Researcher: The target is a DUF4394 domain-containing protein from Alphaproteobacteria, possibly just one domain of it: MPAQDPFQLYQRGASAPAADAFSITPNDGTDLATAARAIYVGGGGDLAVVTLGGTSITFVSVAAGSVLPCSVARVLATNTTATDIVGLV

The starting binder is an antibody Fv, with heavy (HC) and light (LC) variable domains: VH: EVQLVESGGGLVQPGGSLRLSCVASGFTFRLFAMNWVRQAPGKGLEWLSYILGPDIFIYYADSVKGRFTISRDNAKNSMYLQMNSLRAEDTAVYYCVRRRSITISEDYEVDVPSWGQGTLVTVSS VL: DIVMTQSPLSLPVTPGEPASISCRSSQSLELFGFNLLDWYLQKPGQSPQLLIYLASNRDSGVPDRFSGSGSGTDFTLKISRVEAEDVGVYYCMQSYDLLTFGQGTRLEIK

Predicted structure:
Amino acid sequence: MPAQDPFQLYQRGASAPAADAFSITPNDGTDLATAARAIYVGGGGDLAVVTLGGTSITFVSVAAGSVLPCSVARVLATNTTATDIVGLV
Amino acid sequence: EVQLVESGGGLVQPGGSLRLSCVASGFTFRLFAMNWVRQAPGKGLEWLSYILGPDIFIYYADSVKGRFTISRDNAKNSMYLQMNSLRAEDTAVYYCVRRRSITISEDYEVDVPSWGQGTLVTVSS
Amino acid sequence: DIVMTQSPLSLPVTPGEPASISCRSSQSLELFGFNLLDWYLQKPGQSPQLLIYLASNRDSGVPDRFSGSGSGTDFTLKISRVEAEDVGVYYCMQSYDLLTFGQGTRLEIK
């Protein structure tokens, strides 16, 4: 396998390093102030989101320490049992 | 059991205004992004607007930006489309659309998008 | 914006013959293994009705002569034997980023 060019990995998207991070408290009525491009889950459980593209997704039994490469506009309280949720920008 | 009922369509003169309503039932309305879609007579389907929050994640097609305003009232399970400066090309059936949901586990479950029956808007002298 | 391109735009078919409709997107519609592409049929004088969701799943009550396939950017709707009731306009719709529709394919009996 040839070595990957590390600059090709620095694109905006789920595969690029995050520029910043913010803590998320799940809320059914409140959107994130800015979209997250990925979600870190520190405490495992279910995670319910609305994507930036408008799809509602519930991820069942997300493992602790997971990073979901998903652009997210809202993390719902309903159906979320995961904890220590962090949005990556 | 999901139901979306549009109302407020009718005949209006060019330059006029009209407000469409969509009343939702059979699901927890505030959890879902909502859309307006239209179809002019003899033409294809056109997405117009999207709303997730009352103040953020609101989008418009270029054809209606600045003239149409989407809003929602979660306490009334309702979405609205305020249409100003109407033109003949705005003549169409207007549909309210709820986005899909997917539950991902060992397998998956899908709740498909839901459409209302539509309400006709006619813009004519 | 994601552009959806259907072909053909007009599809005359002899009853009992197969039909095939292509839909191409300007970018991948894949999200977590799902292709966020649906097919609708609008019969004359009616509202659009869902046929196929997530590229390949038939909606409840849709006959098994309808099938969807494809992934990423290229999708196909097939009708194994066209019947008179299948007349109408077929639309593909992406829901990966907002909603975008193909131009429609008018299926007619010749």
């Amino acid at each position: 396998m040839p070595a990957q060019d590390p600059f090709q990995l620095y694109q905006r998207g789920a595969s690029a390093p995050a520029a910043d991070a913010f803590s998320i408290t799940p809320n059914d009525g409140t959107d994130l102030a800015t979209a997250a491009r990925a979600i870190y889950v520190g405490g495992g459980g279910d995670l319910a989101v609305v994507t930036l593209g408008g799809t509602s997704i519930t991820f069942v039994s997300v493992a602790a320490g997971s990073v979901l490469p998903c652009s997210v506009a809202r993390v719902l309280a309903t159906n979320t049992t995961a904890t220590d949720i962090v949005g990556l920008v | 059991e999901v139901q979306l009922v549009e109302s407020g369509g009718g005949l209006v003169q060019p330059g006029g205004s009209l407000r469409l309503s969509c009343v939702a039932s059979g699901f927890t309305f505030r959890l879902f992004a909502m859309n307006w879609v239209r179809q002019a007579p003899g033409k294809g389907l056109e997405w117009l607007s999207y709303i997730l929050g009352p103040d953020i994640f609101i989008y418009y097609a270029d054809s209606v930006k600045g003239r149409f305003t989407i809003s929602r009232d979660n306490a009334k399970n309702s979405m609205y489309l305020q249409m100003n400066s109407l033109r003949a090309e705005d003549t169409a059936v207007y549909y309210c659309v709820r986005r899909r949901s997917i539950t991902i586990s060992e397998d998956y479950e899908v709740d498909v998008p839901s459409w209302g029956q539509g309400t006709l808007v006619t813009v004519s002298s | 914006d994601i552009v959806m391109t259907q072909s053909p735009l007009s599809l005359p078919v002899t009853p009992g013959e197969p039909a095939s409709i292509s839909c191409r997107s300007s970018q991948s519609l894949e999200l977590f293994g799902f292709n966020l592409l649906d097919w609708y049929l609008q019969k004359p004088g009616q509202s659009p009705q869902l046929l196929i969701y997530l590229a390949s799943n038939r909606d409840s009550g849709v006959p098994d002569r309808f099938s969807g396939s494809g992934s990423g950017t290229d999708f196909t709707l097939k009708i194994s034997r066209v019947e008179a009731e299948d007349v109408g306009v077929y639309y593909c719709m992406q829901s990966y980023d907002l909603l975008t529709f193909g131009q429609g394919t008018r299926l007619e009996i010749k």

Where does it sit?

Modeller: HC CDR3 runs along the target strand around Ser56 and Thr58, pairing backbone to backbone. HC CDR1 and CDR2 meet target Asp28, Asp31 and Arg74, while LC CDR1 covers target Ile57 and Phe59. Numbering is sequential along each chain. Every structure and outcome here is a model's prediction, untested by experiment.

Researcher: What does HC Leu52Glu + Arg99Lys do?

Modeller: Predicted affinity is much lower. HC Leu52 in CDR2 lies against target Asp31, Val50 and Arg74, and HC Arg99 in CDR3 hydrogen-bonds to the target Gly53 backbone. The mutant has no reliable pose. A carboxylate near target Asp31 could be repelled, but either replacement may be responsible.

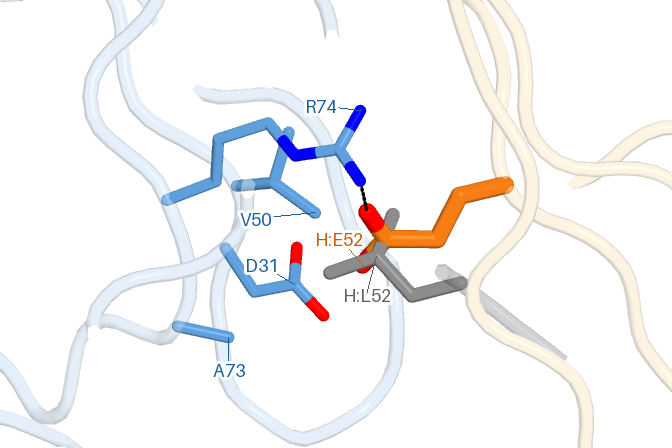
HC Leu52Glu beside target Asp31, Val50 and Arg74, with the old side chain gray, the new one orange and target residues blue. In every panel, a dashed line is a polar contact in that particular model; the text counts only contacts that most of the models share.

Researcher: And HC Arg30Phe + Ile102Val?

Modeller: This pair is predicted to weaken binding sharply, and the model cannot place it confidently. Phenylalanine cannot keep the salt bridge from HC Arg30 in CDR1 to target Asp28. Valine could in principle retain HC Ile102's backbone bonds to target Ser56 and Thr58, but the two effects aren't separated.

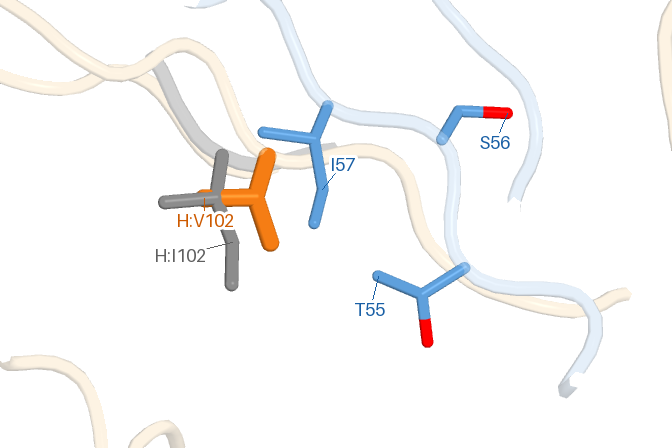
HC Ile102Val with target Thr55, Ser56 and Ile57.

Researcher: What about HC Leu52Trp alone?

Modeller: It is far less likely to bind, by the model, and no trustworthy pose emerges. The indole is probably too bulky for the space leucine fills among target Asp31, Val50 and Arg74.

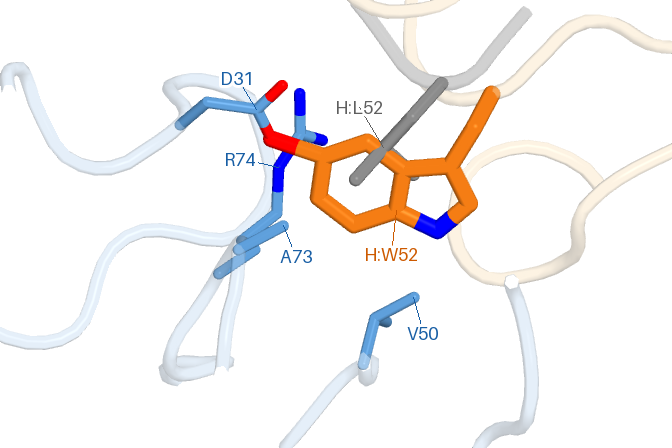
HC Leu52Trp with target Asp31, Val50, Ala73 and Arg74.

Researcher: HC Phe57Thr + Arg99Leu?

Modeller: That is expected to hurt badly. HC Phe57 in CDR2 rests on target Asp31, Ala35, Leu52 and Ala73, a patch threonine seems too small to cover. Leucine also lacks HC Arg99's side-chain hydrogen bond. The pose is uncertain, as is each replacement's share.

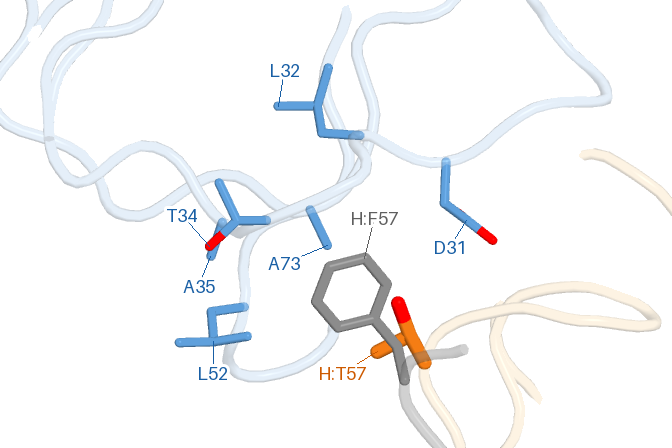
HC Phe57Thr laid onto the earlier pose, near target Asp31, Ala35, Leu52 and Ala73.

Researcher: How does LC Phe32Met fare?

Modeller: Predicted affinity is far lower. The phenylalanine in CDR1 touches target Phe59, Pro69 and Cys70, whereas methionine reaches only Phe59. A broad, rigid ring seems to span this nonpolar surface better than a flexible chain.

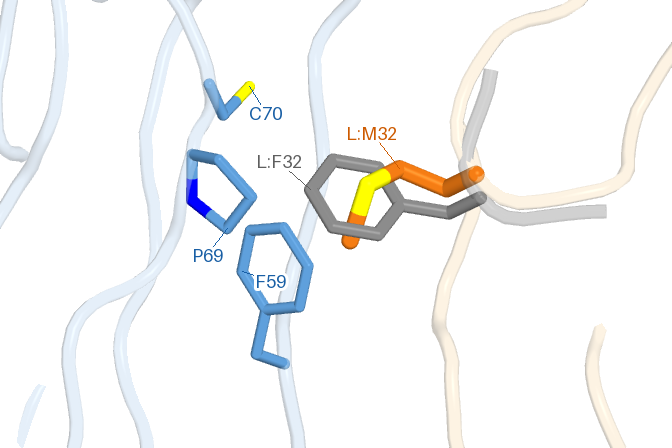
LC Phe32Met with target Phe59, Pro69 and Cys70.

Researcher: Take HC Gly53Gln + Phe57Tyr.

Modeller: Together they are expected to reduce affinity greatly, leaving no dependable pose. HC Gly53 bonds through its backbone to target Asp31, where a side chain may not fit. Tyrosine adds a hydroxyl to a ring against a largely nonpolar patch. Either could be costly.

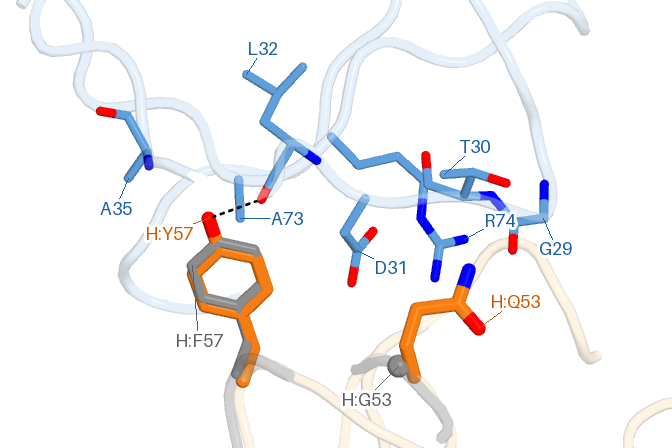
HC Gly53Gln + Phe57Tyr near target Asp31, Ala35, Ala73 and Arg74.

Researcher: What happens with HC Ser101Thr?

Modeller: It is predicted to weaken binding. Both residues contact target Ser56 from CDR3, so the contacts don't explain the loss.

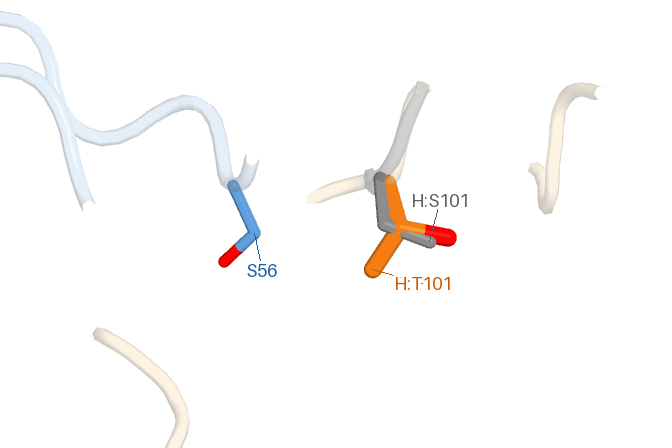
HC Ser101Thr with target Ser56.

Researcher: And HC Ile56Lys + LC Leu31Tyr?

Modeller: By the model, this mutant is much less likely to bind. HC Ile56 touches target Asp31 and Ala33, and LC Leu31 leans on target Ile57. These aliphatic side chains give way to a charge and a larger ring, but with no reliable pose, the cause stays open.

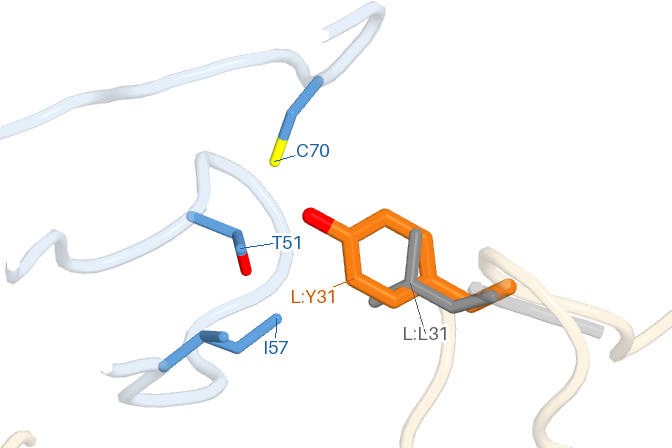
LC Leu31Tyr laid onto the earlier pose, near target Thr51, Ile57 and Cys70.

Researcher: What about HC Arg30Glu + Arg100Gln?

Modeller: Predicted affinity is much higher, and this becomes the incumbent. HC Gln100 keeps arginine's contact with target Thr55 and backbone bond to Ser56, and adds a hydrogen bond to Thr55. HC Glu30 keeps the backbone bond to target Arg74 but trades the salt bridge for a like charge near Asp28, which looks unfavorable. The new bond may outweigh that, though neither replacement is isolated.

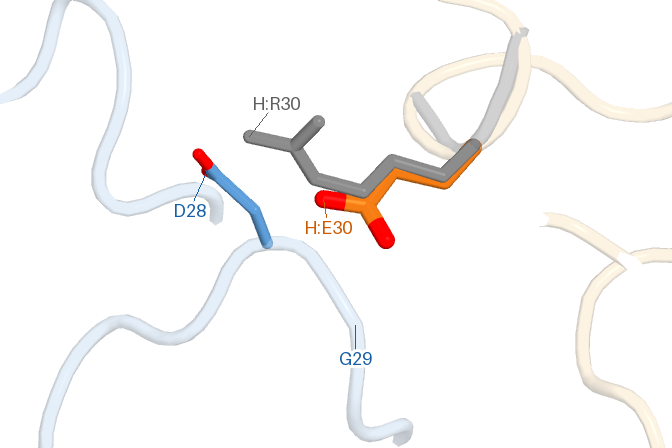
HC Arg30Glu with target Asp28 and Gly29.

Researcher: On that background, HC Ile102Thr?

Modeller: It is expected to hurt severely, and the pose becomes unreliable. In the incumbent, HC Ile102 touches target Thr55 while pairing with the Ser56 and Thr58 backbone. Threonine keeps the branched shape, so its polar hydroxyl is the likely problem.

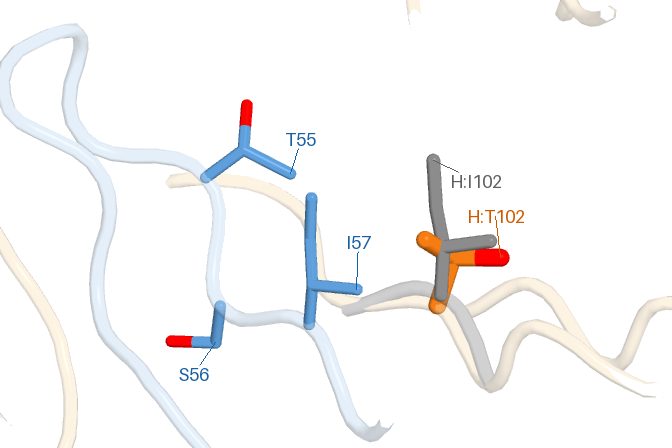
HC Ile102Thr with target Thr55, Ser56 and Ile57.

Researcher: HC Arg99Asn?

Modeller: This is expected to enhance affinity, so it is carried forward. Asparagine loses the hydrogen bond to target Gly53 but stays against Gly54, and HC Leu31 gains contact with target Leu76. A compact, neutral residue may let the loops settle better.

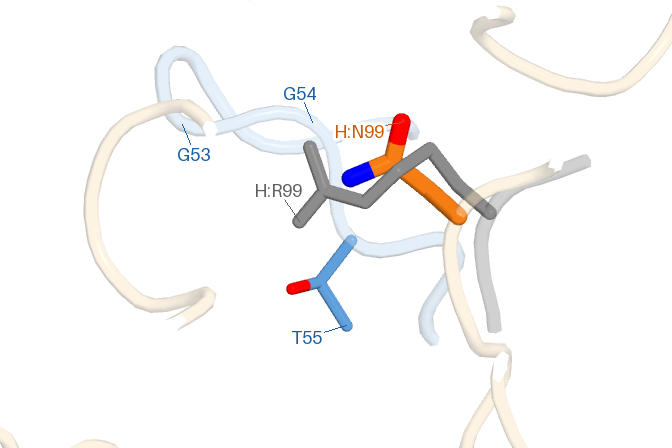
HC Arg99Asn with target Gly53, Gly54 and Thr55.

Researcher: What does HC Ile102Val do by itself?

Modeller: Predicted affinity is about the same, and the incumbent stays. Valine gives up the target Thr55 contact but keeps both backbone bonds, so a branched, nonpolar residue seems sufficient. That casts suspicion on HC Arg30Phe in the earlier pair, although the background differs.

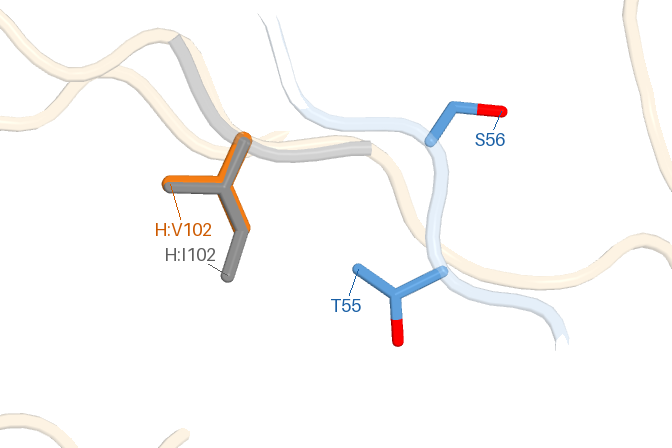
HC Ile102Val with target Thr55 and Ser56.

Researcher: And HC Ile102Pro?

Modeller: Proline is predicted to weaken binding greatly. It still touches target Thr55, but the backbone bonds to Ser56 and Thr58 disappear. HC Leu31, Gln100 and Thr103 also lose their packing against target Leu76, Thr55 and Thr58, respectively. Lacking an amide hydrogen, proline probably breaks the strand pairing.

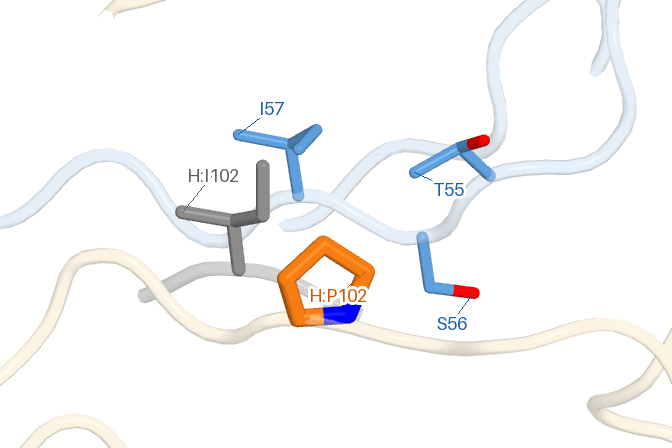
HC Ile102Pro with target Thr55, Ser56 and Ile57.

Researcher: How about HC Ile56Thr + LC Asp97Asn?

Modeller: The pair is expected to make little difference and isn't kept. HC Thr56 exchanges contact with target Ala33 for packing and a hydrogen bond with Asp31, perhaps an even trade. LC residue 97 in CDR3 only grazes the target near Gly53 either way.

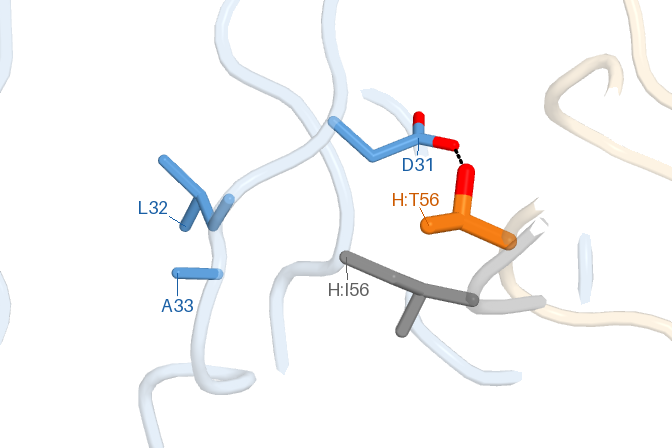
HC Ile56Thr with target Asp31, Leu32 and Ala33.

Researcher: HC Pro54Ile?

Modeller: The mutant is about as likely to bind, by the model, so proline stays. Both residues merely brush target Asp31 from CDR2, which probably leaves the side chain little influence.

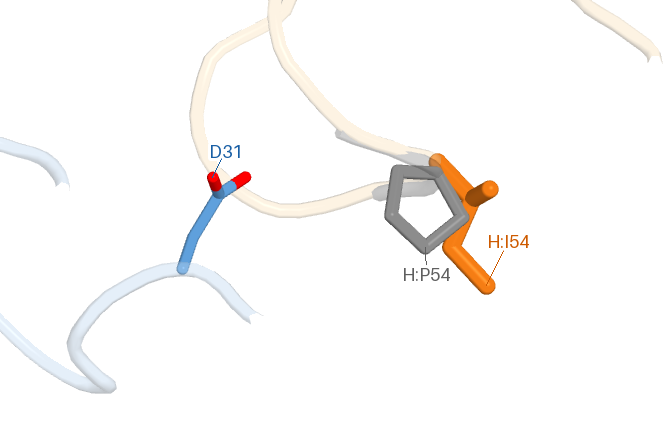
HC Pro54Ile with target Asp31.

Researcher: What comes of HC Leu52Val?

Modeller: Predicted affinity is lower. Valine keeps target Asp31, Val50 and the backbone bond to Arg74, but packs against Ala73 instead of Arg74. HC Ile56 loses target Ala33, and new hydrogen bonds from HC Leu31 and Tyr50 don't make up the difference. With tryptophan also disfavored, leucine's size seems to suit this spot.

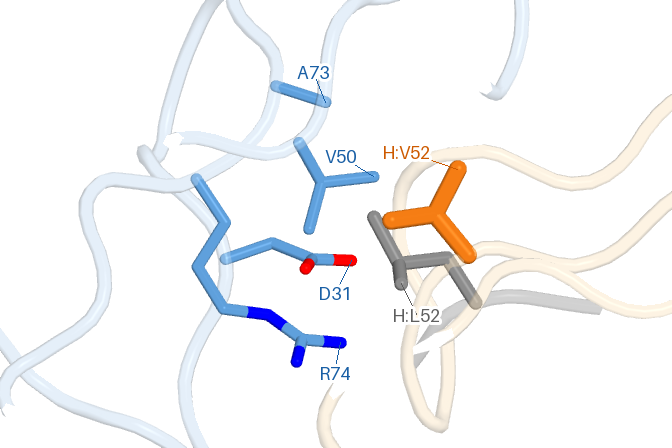
HC Leu52Val with target Asp31, Val50, Ala73 and Arg74.

Researcher: And HC Leu31Asn + Asn99Ala?

Modeller: They are expected to reduce affinity. HC Asn31 retains target Asp28 and Leu76 but loses Thr78, while HC Ala99 scarcely reaches target Gly54. Both thin the packing, and either may account for the drop.

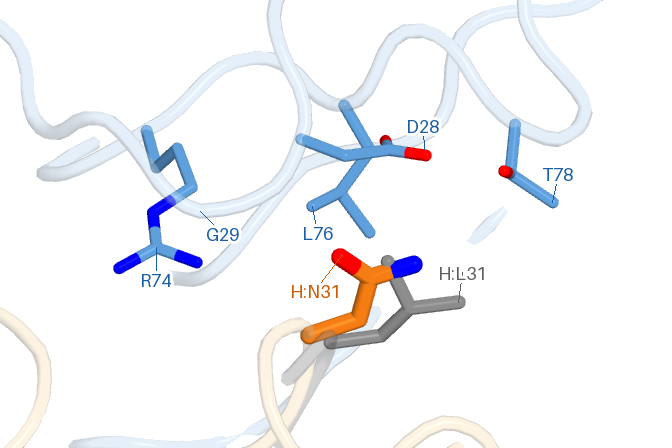
HC Leu31Asn with target Asp28, Leu76 and Thr78.

Researcher: Which design is best overall?

Modeller: The one with HC Arg30Glu + Arg99Asn + Arg100Gln. Its predicted affinity is much higher than at the start, and its modelled interface is confident.

Its sequence is: VH: EVQLVESGGGLVQPGGSLRLSCVASGFTFELFAMNWVRQAPGKGLEWLSYILGPDIFIYYADSVKGRFTISRDNAKNSMYLQMNSLRAEDTAVYYCVRNQSITISEDYEVDVPSWGQGTLVTVSS VL: DIVMTQSPLSLPVTPGEPASISCRSSQSLELFGFNLLDWYLQKPGQSPQLLIYLASNRDSGVPDRFSGSGSGTDFTLKISRVEAEDVGVYYCMQSYDLLTFGQGTRLEIK

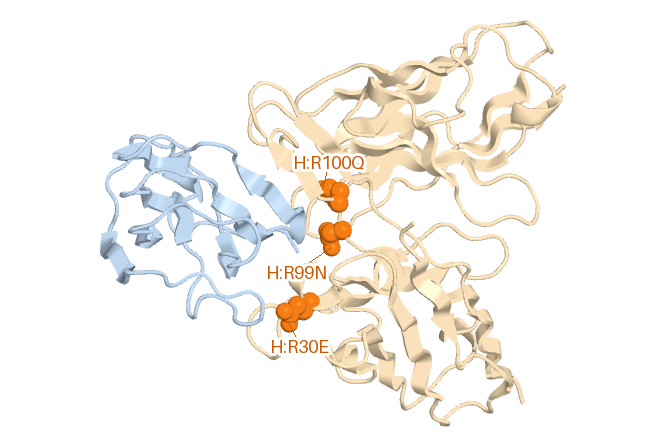
The final complex, with the target pale blue, the binder pale orange and the replaced side chains as orange spheres.

Researcher: So what does this target want from a binder?

Modeller: The predictions favor an HC CDR3 whose residues 100, 102 and 104 pair with the backbone of target Ser56, Thr58 and Val60. They prefer isoleucine or valine at HC 102, serine over threonine at HC 101, and asparagine over arginine at HC 99. Glutamine at HC 100, bonding to target Thr55, is favored together with glutamate at HC 30, so the salt bridge to target Asp28 appears dispensable.

Around that strand, they favor leucine at HC 52 against target Val50 and Arg74, and phenylalanine at LC 32 over target Phe59, Pro69 and Cys70. HC Gly53, HC Phe57 and Leu31 on both chains look worth keeping, though that evidence comes only from paired replacements. HC 54 seems tolerant. Avoid proline or threonine at HC 102, a bulkier or shorter side chain at HC 52, and loss of the ring at LC 32.